# Nanobody substitutions at the surface of an SCP2 domain

The surface that the nanobody covered on its target, an SCP2 domain-containing protein from Eubacteriales, consisted mainly of two loops and parts of the neighbouring strands. It presented proline, leucine, methionine and phenylalanine side chains, interspersed with backbone groups available for hydrogen bonding. All structures and binding effects described here were computed rather than measured, and may be mistaken.

Target sequence: MGPMEKMIQDVMDKKLKEDFPQIQLPAVMKARVTKATALAEEYEDDELKIEDKDAGRTFEAKLTGKWFEYNLKILTKDGDVDTRFPEVPGVRSKIQIQAGGTAAVALLYGELMPHIIGEVG

Starting nanobody: QGQLVESGGGLVQPGGSLRLSCADAGSTFPVLAMGWYRQAPGKERELVARIFGEVPWGYADFVKGRFTISRDNAKSTLYLQMNSLKPEDTAMYYCAKLVSGGGYRPLEYWGQGTRVTVSA

Predicted starting complex, target first:
């Protein structure tokens, strides 16, 4: 697991604890990925420093990766497509999920657009 | 994309009720979600309630069962029924919609707001 992926995991863990400190209606839903596209756009974080403490050295590093775009169908608790929700096209994420996979999605920061917080299963 | 127009705000006493309406003049593409937000003087805008498709999803904690979001698809209108109003509910209330981009990333559109004042 790379540094970016660990940071994302830590943020997701923290948000899940903060958003669900008690039993409430779910803010996190499962969704089926019906289409997955790797975008030509790449992201870079080119001010990373990696410390090799055993060797006493610091390396400058460049984190690169791809954006992905997904179409999602929200699922019921039983894993069936919930037809009360429309399919959501064009959901962008740095998390790679295969078509046919299951995403966990949440509504963050008062946004109307679902946000993929991870793959389930 | 059609414009969103909020109405139904006004002055009401504590404990009173108001029903906000948000008329959607229409959209070329499907409206995926709609929501109500509010902004009190000197405060940041905050979510009140959201409806995604046909399902309310994401009432703010401060609502505590007092507000109900609903949507009349036949009239392209979003509602917020506000009961048991408190002075702290005083704010400008905004309607927003998330519109499909025909296969591309959906876009958000906002109304101009309607004012709610809760005062004795």
């Amino acid at each position: 697991m790379g540094p970016m992926e660990k940071m994302i995991q830590d943020v997701m863990d923290k948000k899940l604890k903060e958003d669900f400190p008690q039993i409430q209606l779910p803010a996190v839903m499962k969704a089926r990925v019906t289409k997955a596209t790797a975008l030509a756009e790449e992201y870079e974080d080119d001010e990373l420093k990696i410390e090799d403490k055993d060797a006493g050295r610091t390396f400058e590093a460049k984190l690169t990766g791809k954006w992905f775009e997904y179409n999602l169908k929200i699922l019921t608790k039983d894993g069936d497509v919930d037809t009360r929700f429309p399919e959501v096209p064009g959901v962008r994420s740095k998390i790679q999920i295969q078509a046919g996979g299951t995403a966990a999605v949440a509504l963050l920061y008062g946004e109307l657009m679902p946000h993929i917080i991870g793959e389930v299963g | 994309q059609g414009q969103l127009v909020e109405s139904g705000g006004g002055l009401v006493q504590p404990g009173g009720s108001l029903r906000l309406s948000c008329a959607d003049a229409g959209s070329t593409f499907p409206v995926l979600a709609m929501g109500w937000y509010r902004q009190a003087p000197g405060k940041e805008r905050e979510l009140v309630a959201r409806i995604f498709g046909e399902v309310p999803w994401g009432y703010a904690d401060f609502v505590k069962g007092r507000f109900t979001i609903s949507r009349d698809n036949a009239k392209s209108t979003l509602y917020l029924q506000m009961n048991s109003l408190k002075p702290e509910d005083t704010a400008m209330y905004y309607c927003a919609k998330l519109v499909s981009g025909g296969g591309y990333r959906p876009l958000e559109y906002w109304g101009q707001g309607t004012r709610v004042t809760v005062s004795a």

Residues were numbered sequentially along each chain, without an antibody numbering scheme. Each variant was made from the best design up to that point, termed the parent.

## 1. Binder positions 98 and 108

Changing leucine 98 to tyrosine and glutamate 108 to arginine, both in CDR3, gave a predicted loss. Leu98 had rested against target Leu112 and Met113, whereas Tyr98 kept only Leu112, and Arg108 made no lasting contact. The nanobody shifted, gaining some packing elsewhere but losing the hydrogen bond from its Tyr37 to target Gly110. The larger ring may have fitted poorly.

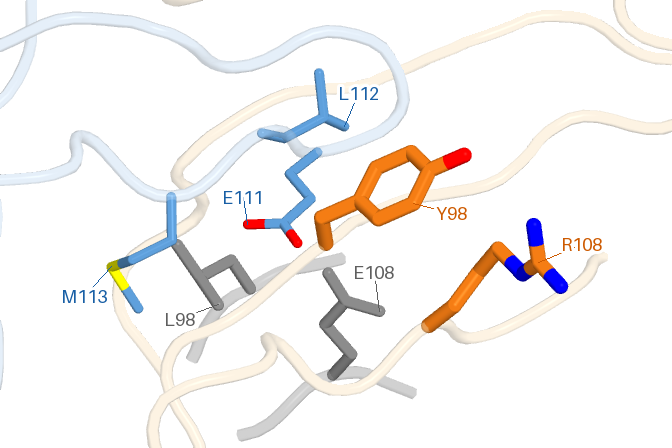
Leucine 98 to tyrosine and glutamate 108 to arginine near target Glu111, Leu112 and Met113, with old side chains gray, new ones orange and target residues blue. In every panel, a dashed line is a polar contact in that particular model; the text follows the consensus of the predictions, so the two can differ.

## 2. Binder positions 97 and 103

The CDR3 substitutions lysine 97 to phenylalanine and glycine 103 to asparagine were strongly disfavored by the calculation. The original residues had only grazed target Leu112 and Glu69, respectively, yet the variant could not be placed reliably. Such marginal contacts did not explain the result.

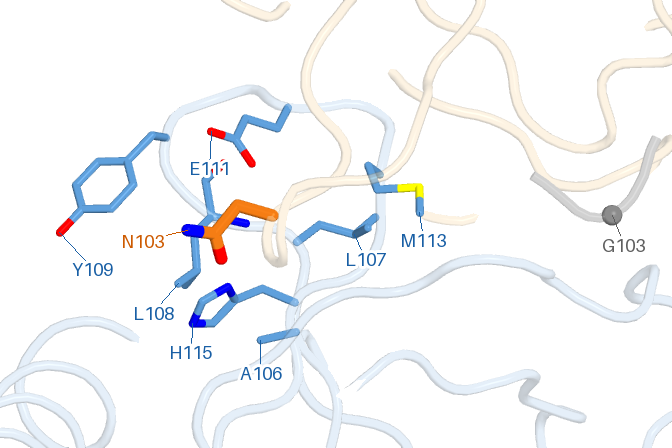
Glycine 103 to asparagine, overlaid on the parent's pose, with target residues including Leu108, Tyr109 and Glu111.

## 3. Binder positions 55 and 100

With valine 55 to glycine and serine 100 to glutamine, computed binding went down sharply. Val55 in CDR2 had lain against target Arg84 and Phe85, while Ser100 in CDR3 had only brushed target Pro89. No dependable binding mode emerged, perhaps because glycine removed that packing and loosened the loop.

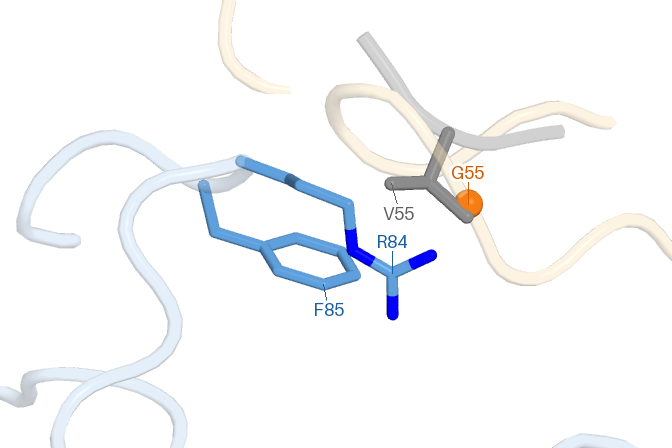
Valine 55 to glycine beside target Arg84 and Phe85.

## 4. Binder positions 54 and 57

Glutamate 54 to tryptophan and tryptophan 57 to leucine, both in CDR2, left computed binding about the same, and the parent was retained. The main-chain hydrogen bond between position 54 and target Arg84 survived, as it needed no particular side chain. Leu57 lost the hydrogen bond to target Pro26 but, in a shifted pose, still met target Met29, Phe85 and Leu107. A smaller nonpolar residue apparently could serve this patch.

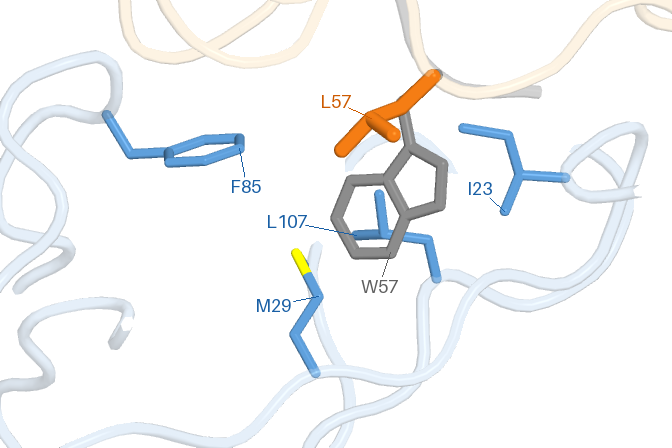
Tryptophan 57 to leucine among target Ile23, Met29, Phe85 and Leu107, with the parent overlaid on the new pose.

## 5. Binder positions 57 and 98

The variant combining tryptophan 57 to arginine with leucine 98 to tryptophan underperformed in silico, and its position on the target was uncertain. Both original residues had occupied nonpolar sites. A charge near target Met29 and Phe85, or extra bulk at target Leu112 and Met113, could have been responsible.

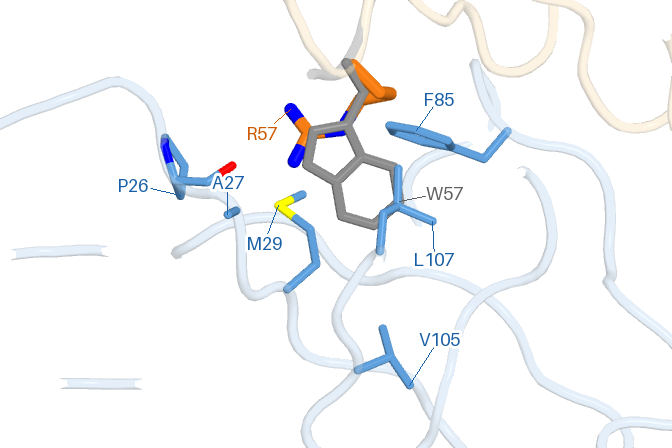
Tryptophan 57 to arginine, overlaid on the parent's pose, near target Pro26, Met29, Phe85 and Leu107.

## 6. Binder position 104

Changing tyrosine 104 to glycine made no appreciable difference to predicted binding and was not carried forward. This CDR3 tyrosine had no persistent target contact, and glycine only skimmed target Pro89 and Gly90. Although binder Phe52 parted from target Pro86, the tyrosine ring seemed to contribute little.

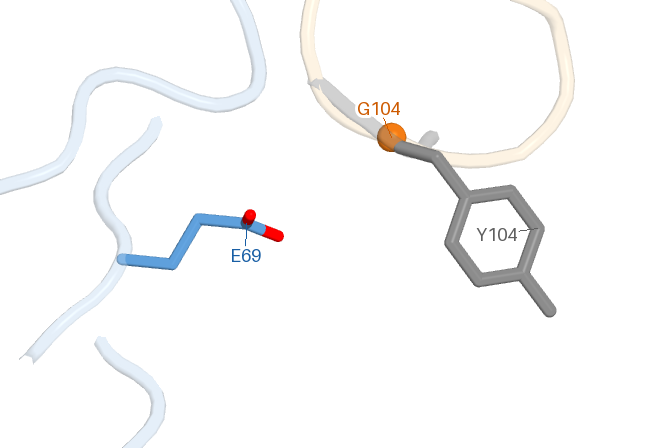
Tyrosine 104 to glycine, shown with target Glu69.

## 7. Binder positions 98 and 108

Leucine 98 to proline, together with glutamate 108 to leucine, produced a large predicted loss and no trustworthy complex. Glu108 had been peripheral, whereas Leu98 had covered target Leu112 and Met113. Proline has less reach and lacks a backbone amide hydrogen, so it may have disturbed both that packing and the base of CDR3.

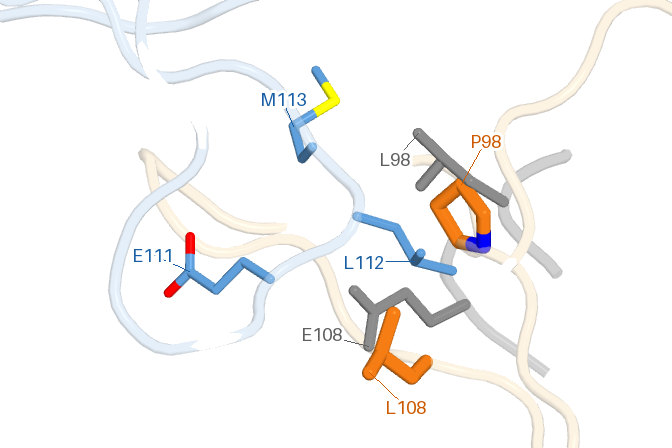
Leucine 98 to proline and glutamate 108 to leucine, overlaid on the parent's pose, beside target Glu111, Leu112 and Met113.

## 8. Binder positions 50 and 57

A variant carrying arginine 50 to phenylalanine and tryptophan 57 to serine was predicted to bind far more weakly, and its orientation was unresolved. Arg50 in CDR2 had lain against target Leu107 and Leu112 while hydrogen bonding to the backbone of target Glu111. A phenyl ring cannot donate that bond, and serine was probably too small and polar to replace the packing of Trp57.

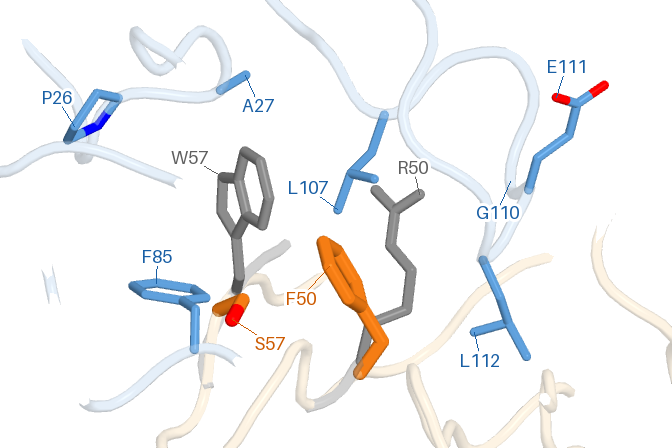
Arginine 50 to phenylalanine and tryptophan 57 to serine, overlaid on the parent's pose, near target Pro26, Phe85, Leu107 and Glu111.

## 9. Binder positions 35 and 50

Glycine 35 to aspartate and arginine 50 to tyrosine were together heavily disfavored by the calculation, leaving no credible placement. Gly35 in CDR1 had sat just within reach of target Leu112, where a carboxylate might have been costly to bury. Tyrosine may also have failed to reproduce the hydrogen bond from Arg50 to the target backbone.

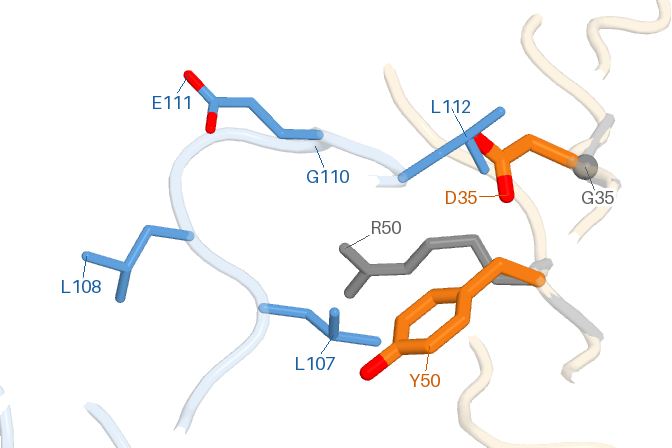
Glycine 35 to aspartate and arginine 50 to tyrosine, overlaid on the parent's pose, near target Leu107, Glu111 and Leu112.

## 10. Binder positions 98 and 104

After leucine 98 to glutamate and tyrosine 104 to serine, computed binding went down and the complex became poorly defined. Because removing the Tyr104 ring had been tolerated earlier, the likelier cause was the charge introduced against target Leu112 and Met113.

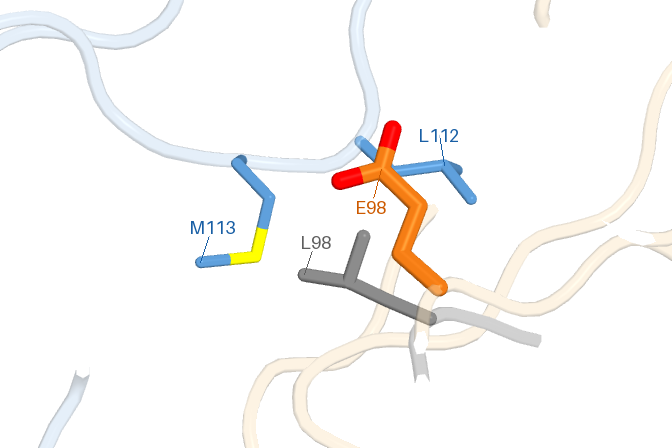
Leucine 98 to glutamate beside target Leu112 and Met113.

## 11. Binder positions 32 and 99

Pairing leucine 32 to valine with valine 99 to aspartate brought a large predicted loss, with no reliable geometry. Leu32 in CDR1 had spanned target Pro86 and Pro89, which the shorter valine might not reach. Val99 had made no sustained target contact, but a charge there could have altered the shape of CDR3.

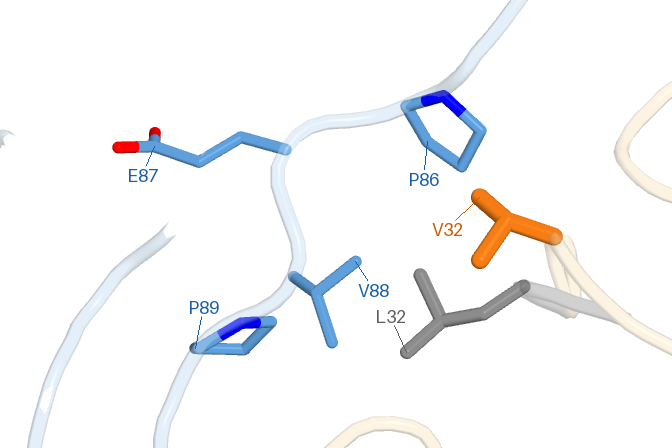
Leucine 32 to valine, overlaid on the parent's pose, along target Pro86 to Pro89.

## 12. Binder positions 53 and 54

Glycine 53 to glutamine and glutamate 54 to methionine yielded a variant that underperformed badly in silico and had no settled pose. Gly53 had lightly touched target Arg84 and Pro86, beside the main-chain hydrogen bond of binder Glu54. Since position 54 had accepted tryptophan, the suspicion fell on position 53, where CDR2 may need the small size or flexibility of glycine.

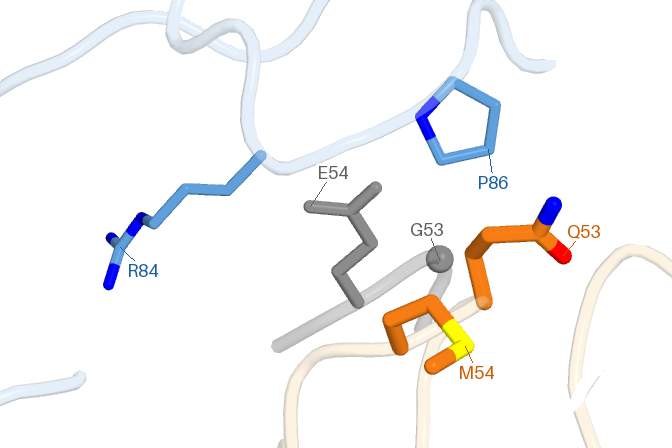
Glycine 53 to glutamine and glutamate 54 to methionine beside target Arg84 and Pro86.

## 13. Binder position 32

Changing leucine 32 to isoleucine gave a predicted gain, and this variant became the parent. The side chain kept its contact with target Pro86 and exchanged target Pro89 for Val88, while binder Phe52 lost touch with target Pro86. Because the residues are isomers, the benefit probably came from shape, with branching nearer the backbone better suiting this nonpolar stretch.

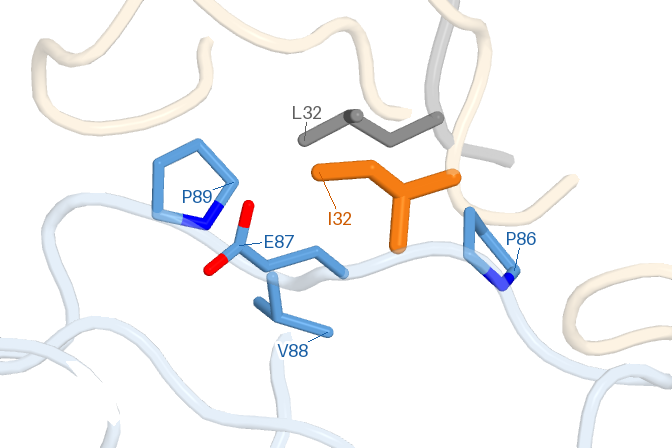
Leucine 32 to isoleucine along target Pro86 to Pro89.

## 14. Binder positions 57 and 108

Tryptophan 57 to methionine and glutamate 108 to leucine were together favored by the calculation, and both were carried forward. Met57 stayed against target Met29 and Leu107 but gave up target Leu25 and the hydrogen bond to target Pro26. Binder Phe52 now reached target Met29, perhaps given room by the slimmer methionine. Binder Leu108 settled onto target Leu112, which glutamate had scarcely reached. Either substitution could have supplied the benefit.

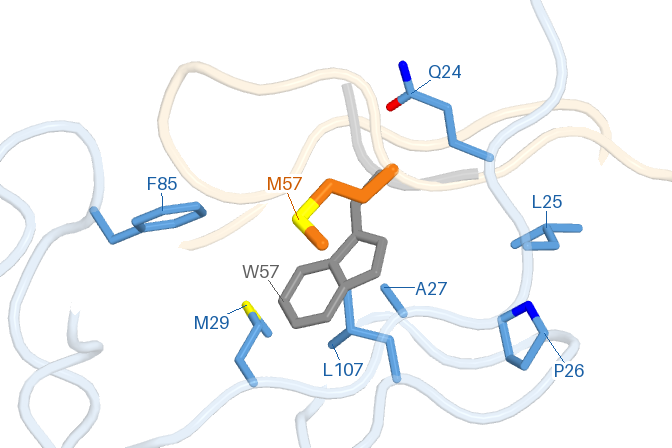
Tryptophan 57 to methionine near target Leu25, Pro26, Met29, Phe85 and Leu107.

## 15. Binder positions 30 and 33

With proline 30 to isoleucine and alanine 33 to serine in CDR1, the nanobody was predicted to bind more tightly and became the parent. Ile30 rested on target Pro86, which proline had only brushed. Ser33 preserved the packing of alanine against target Leu112 and added a hydrogen bond to its backbone, although binder Leu108 lost contact there. Both added nonpolar surface and a small hydroxyl plausibly helped, but their effects were not separated.

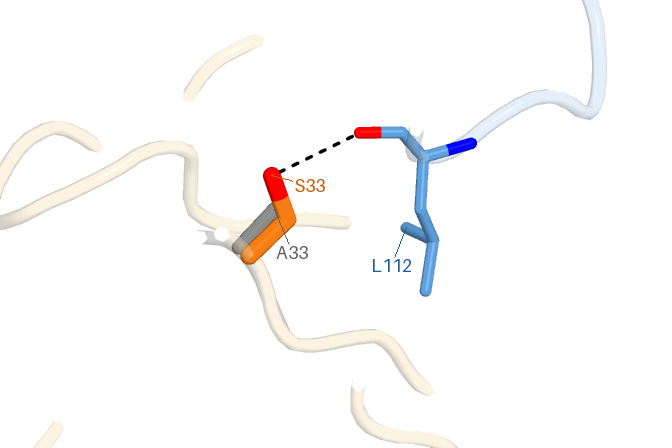
Alanine 33 to serine beside target Leu112.

## 16. Binder position 50

Arginine 50 to tryptophan, made alone, sent computed binding steeply down. In this parent, Arg50 hydrogen bonded to the backbone of target Leu107, Leu108 and Glu111. Tryptophan retained packing with target Leu107 and Leu112 but none of those bonds, and other contacts lapsed, including the hydrogen bond from binder Arg105 to target Gly90. Nonpolar contact apparently could not replace the guanidinium group, consistent with the earlier phenylalanine and tyrosine variants.

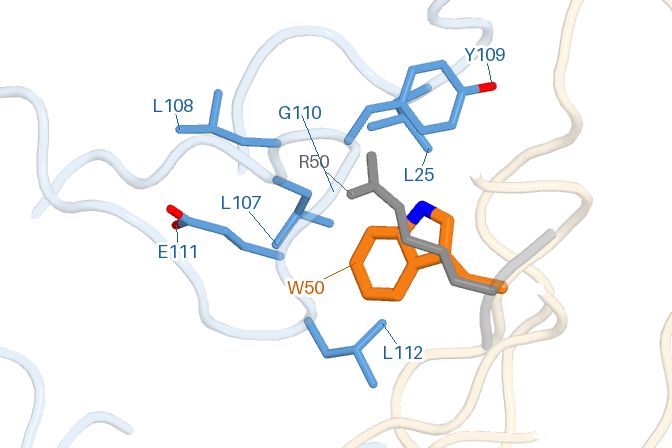
Arginine 50 to tryptophan with target Leu25 and the loop from Leu107 to Leu112.

## 17. Binder positions 52 and 58

The CDR2 substitutions phenylalanine 52 to aspartate and glycine 58 to arginine caused a large predicted loss, and no convincing complex was obtained. Phe52 had nestled among target Met29, Ile74, Phe85, Val88 and Leu107, a hydrophobic setting probably hostile to a carboxylate. Gly58 had no stable target contact, though arginine there might have perturbed the loop.

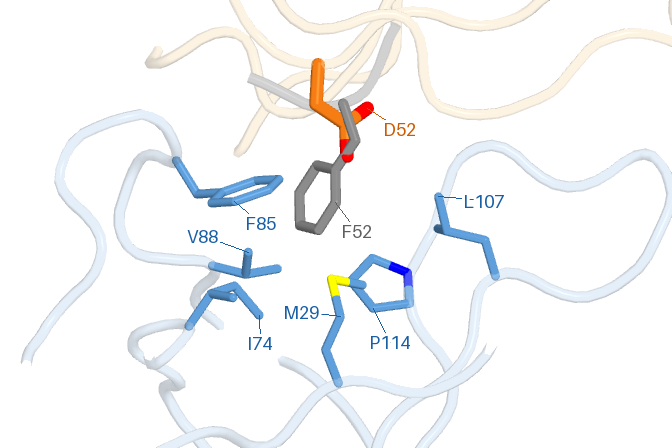
Phenylalanine 52 to aspartate, overlaid on the parent's pose, among target Met29, Ile74, Phe85, Val88 and Leu107.

## The resulting design and the preferences of the target

The best design was variant 15, which carried Ile30, Ile32, Ser33, Met57 and Leu108. It far outperformed the starting nanobody in silico, although confidence in its modelled interface was only moderate.

Final nanobody: QGQLVESGGGLVQPGGSLRLSCADAGSTFIVISMGWYRQAPGKERELVARIFGEVPMGYADFVKGRFTISRDNAKSTLYLQMNSLKPEDTAMYYCAKLVSGGGYRPLLYWGQGTRVTVSA

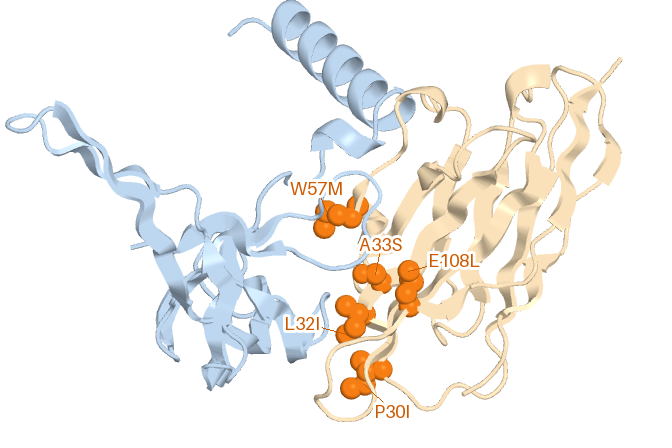
The final complex, with the target pale blue, the binder pale orange and side chains that differ from the start as orange spheres.

The predictions favored a binder that covered the nonpolar side chains of the target while hydrogen bonding to its backbone. Arginine at binder position 50 was the best-supported requirement. Binder Ser33 and Tyr37 bonded to the same target loop, while the main chain of binder position 54 held target Arg84 and binder Arg105 reached target Gly90.

Around these bonds, the calculations preferred well-fitted hydrophobic residues on the binder: Phe52 in the central patch, Val55 beside it, Leu98 over target Leu112 and Met113, and isoleucine at positions 30 and 32 against target Pro86. Position 57 accommodated tryptophan, leucine or methionine. Among the retained substitutions, only Ile32 was tested alone.

The predictions argued against aromatic residues at binder position 50, charges at 52, 57 or 98, and large rings or proline at 98. Variants that stripped away the side chain of Val55 or replaced the glycines at 35, 53, 58 or 103 were also disfavored. Apart from tryptophan at 50, these cautions rested on paired substitutions and remained inferences about the individual positions.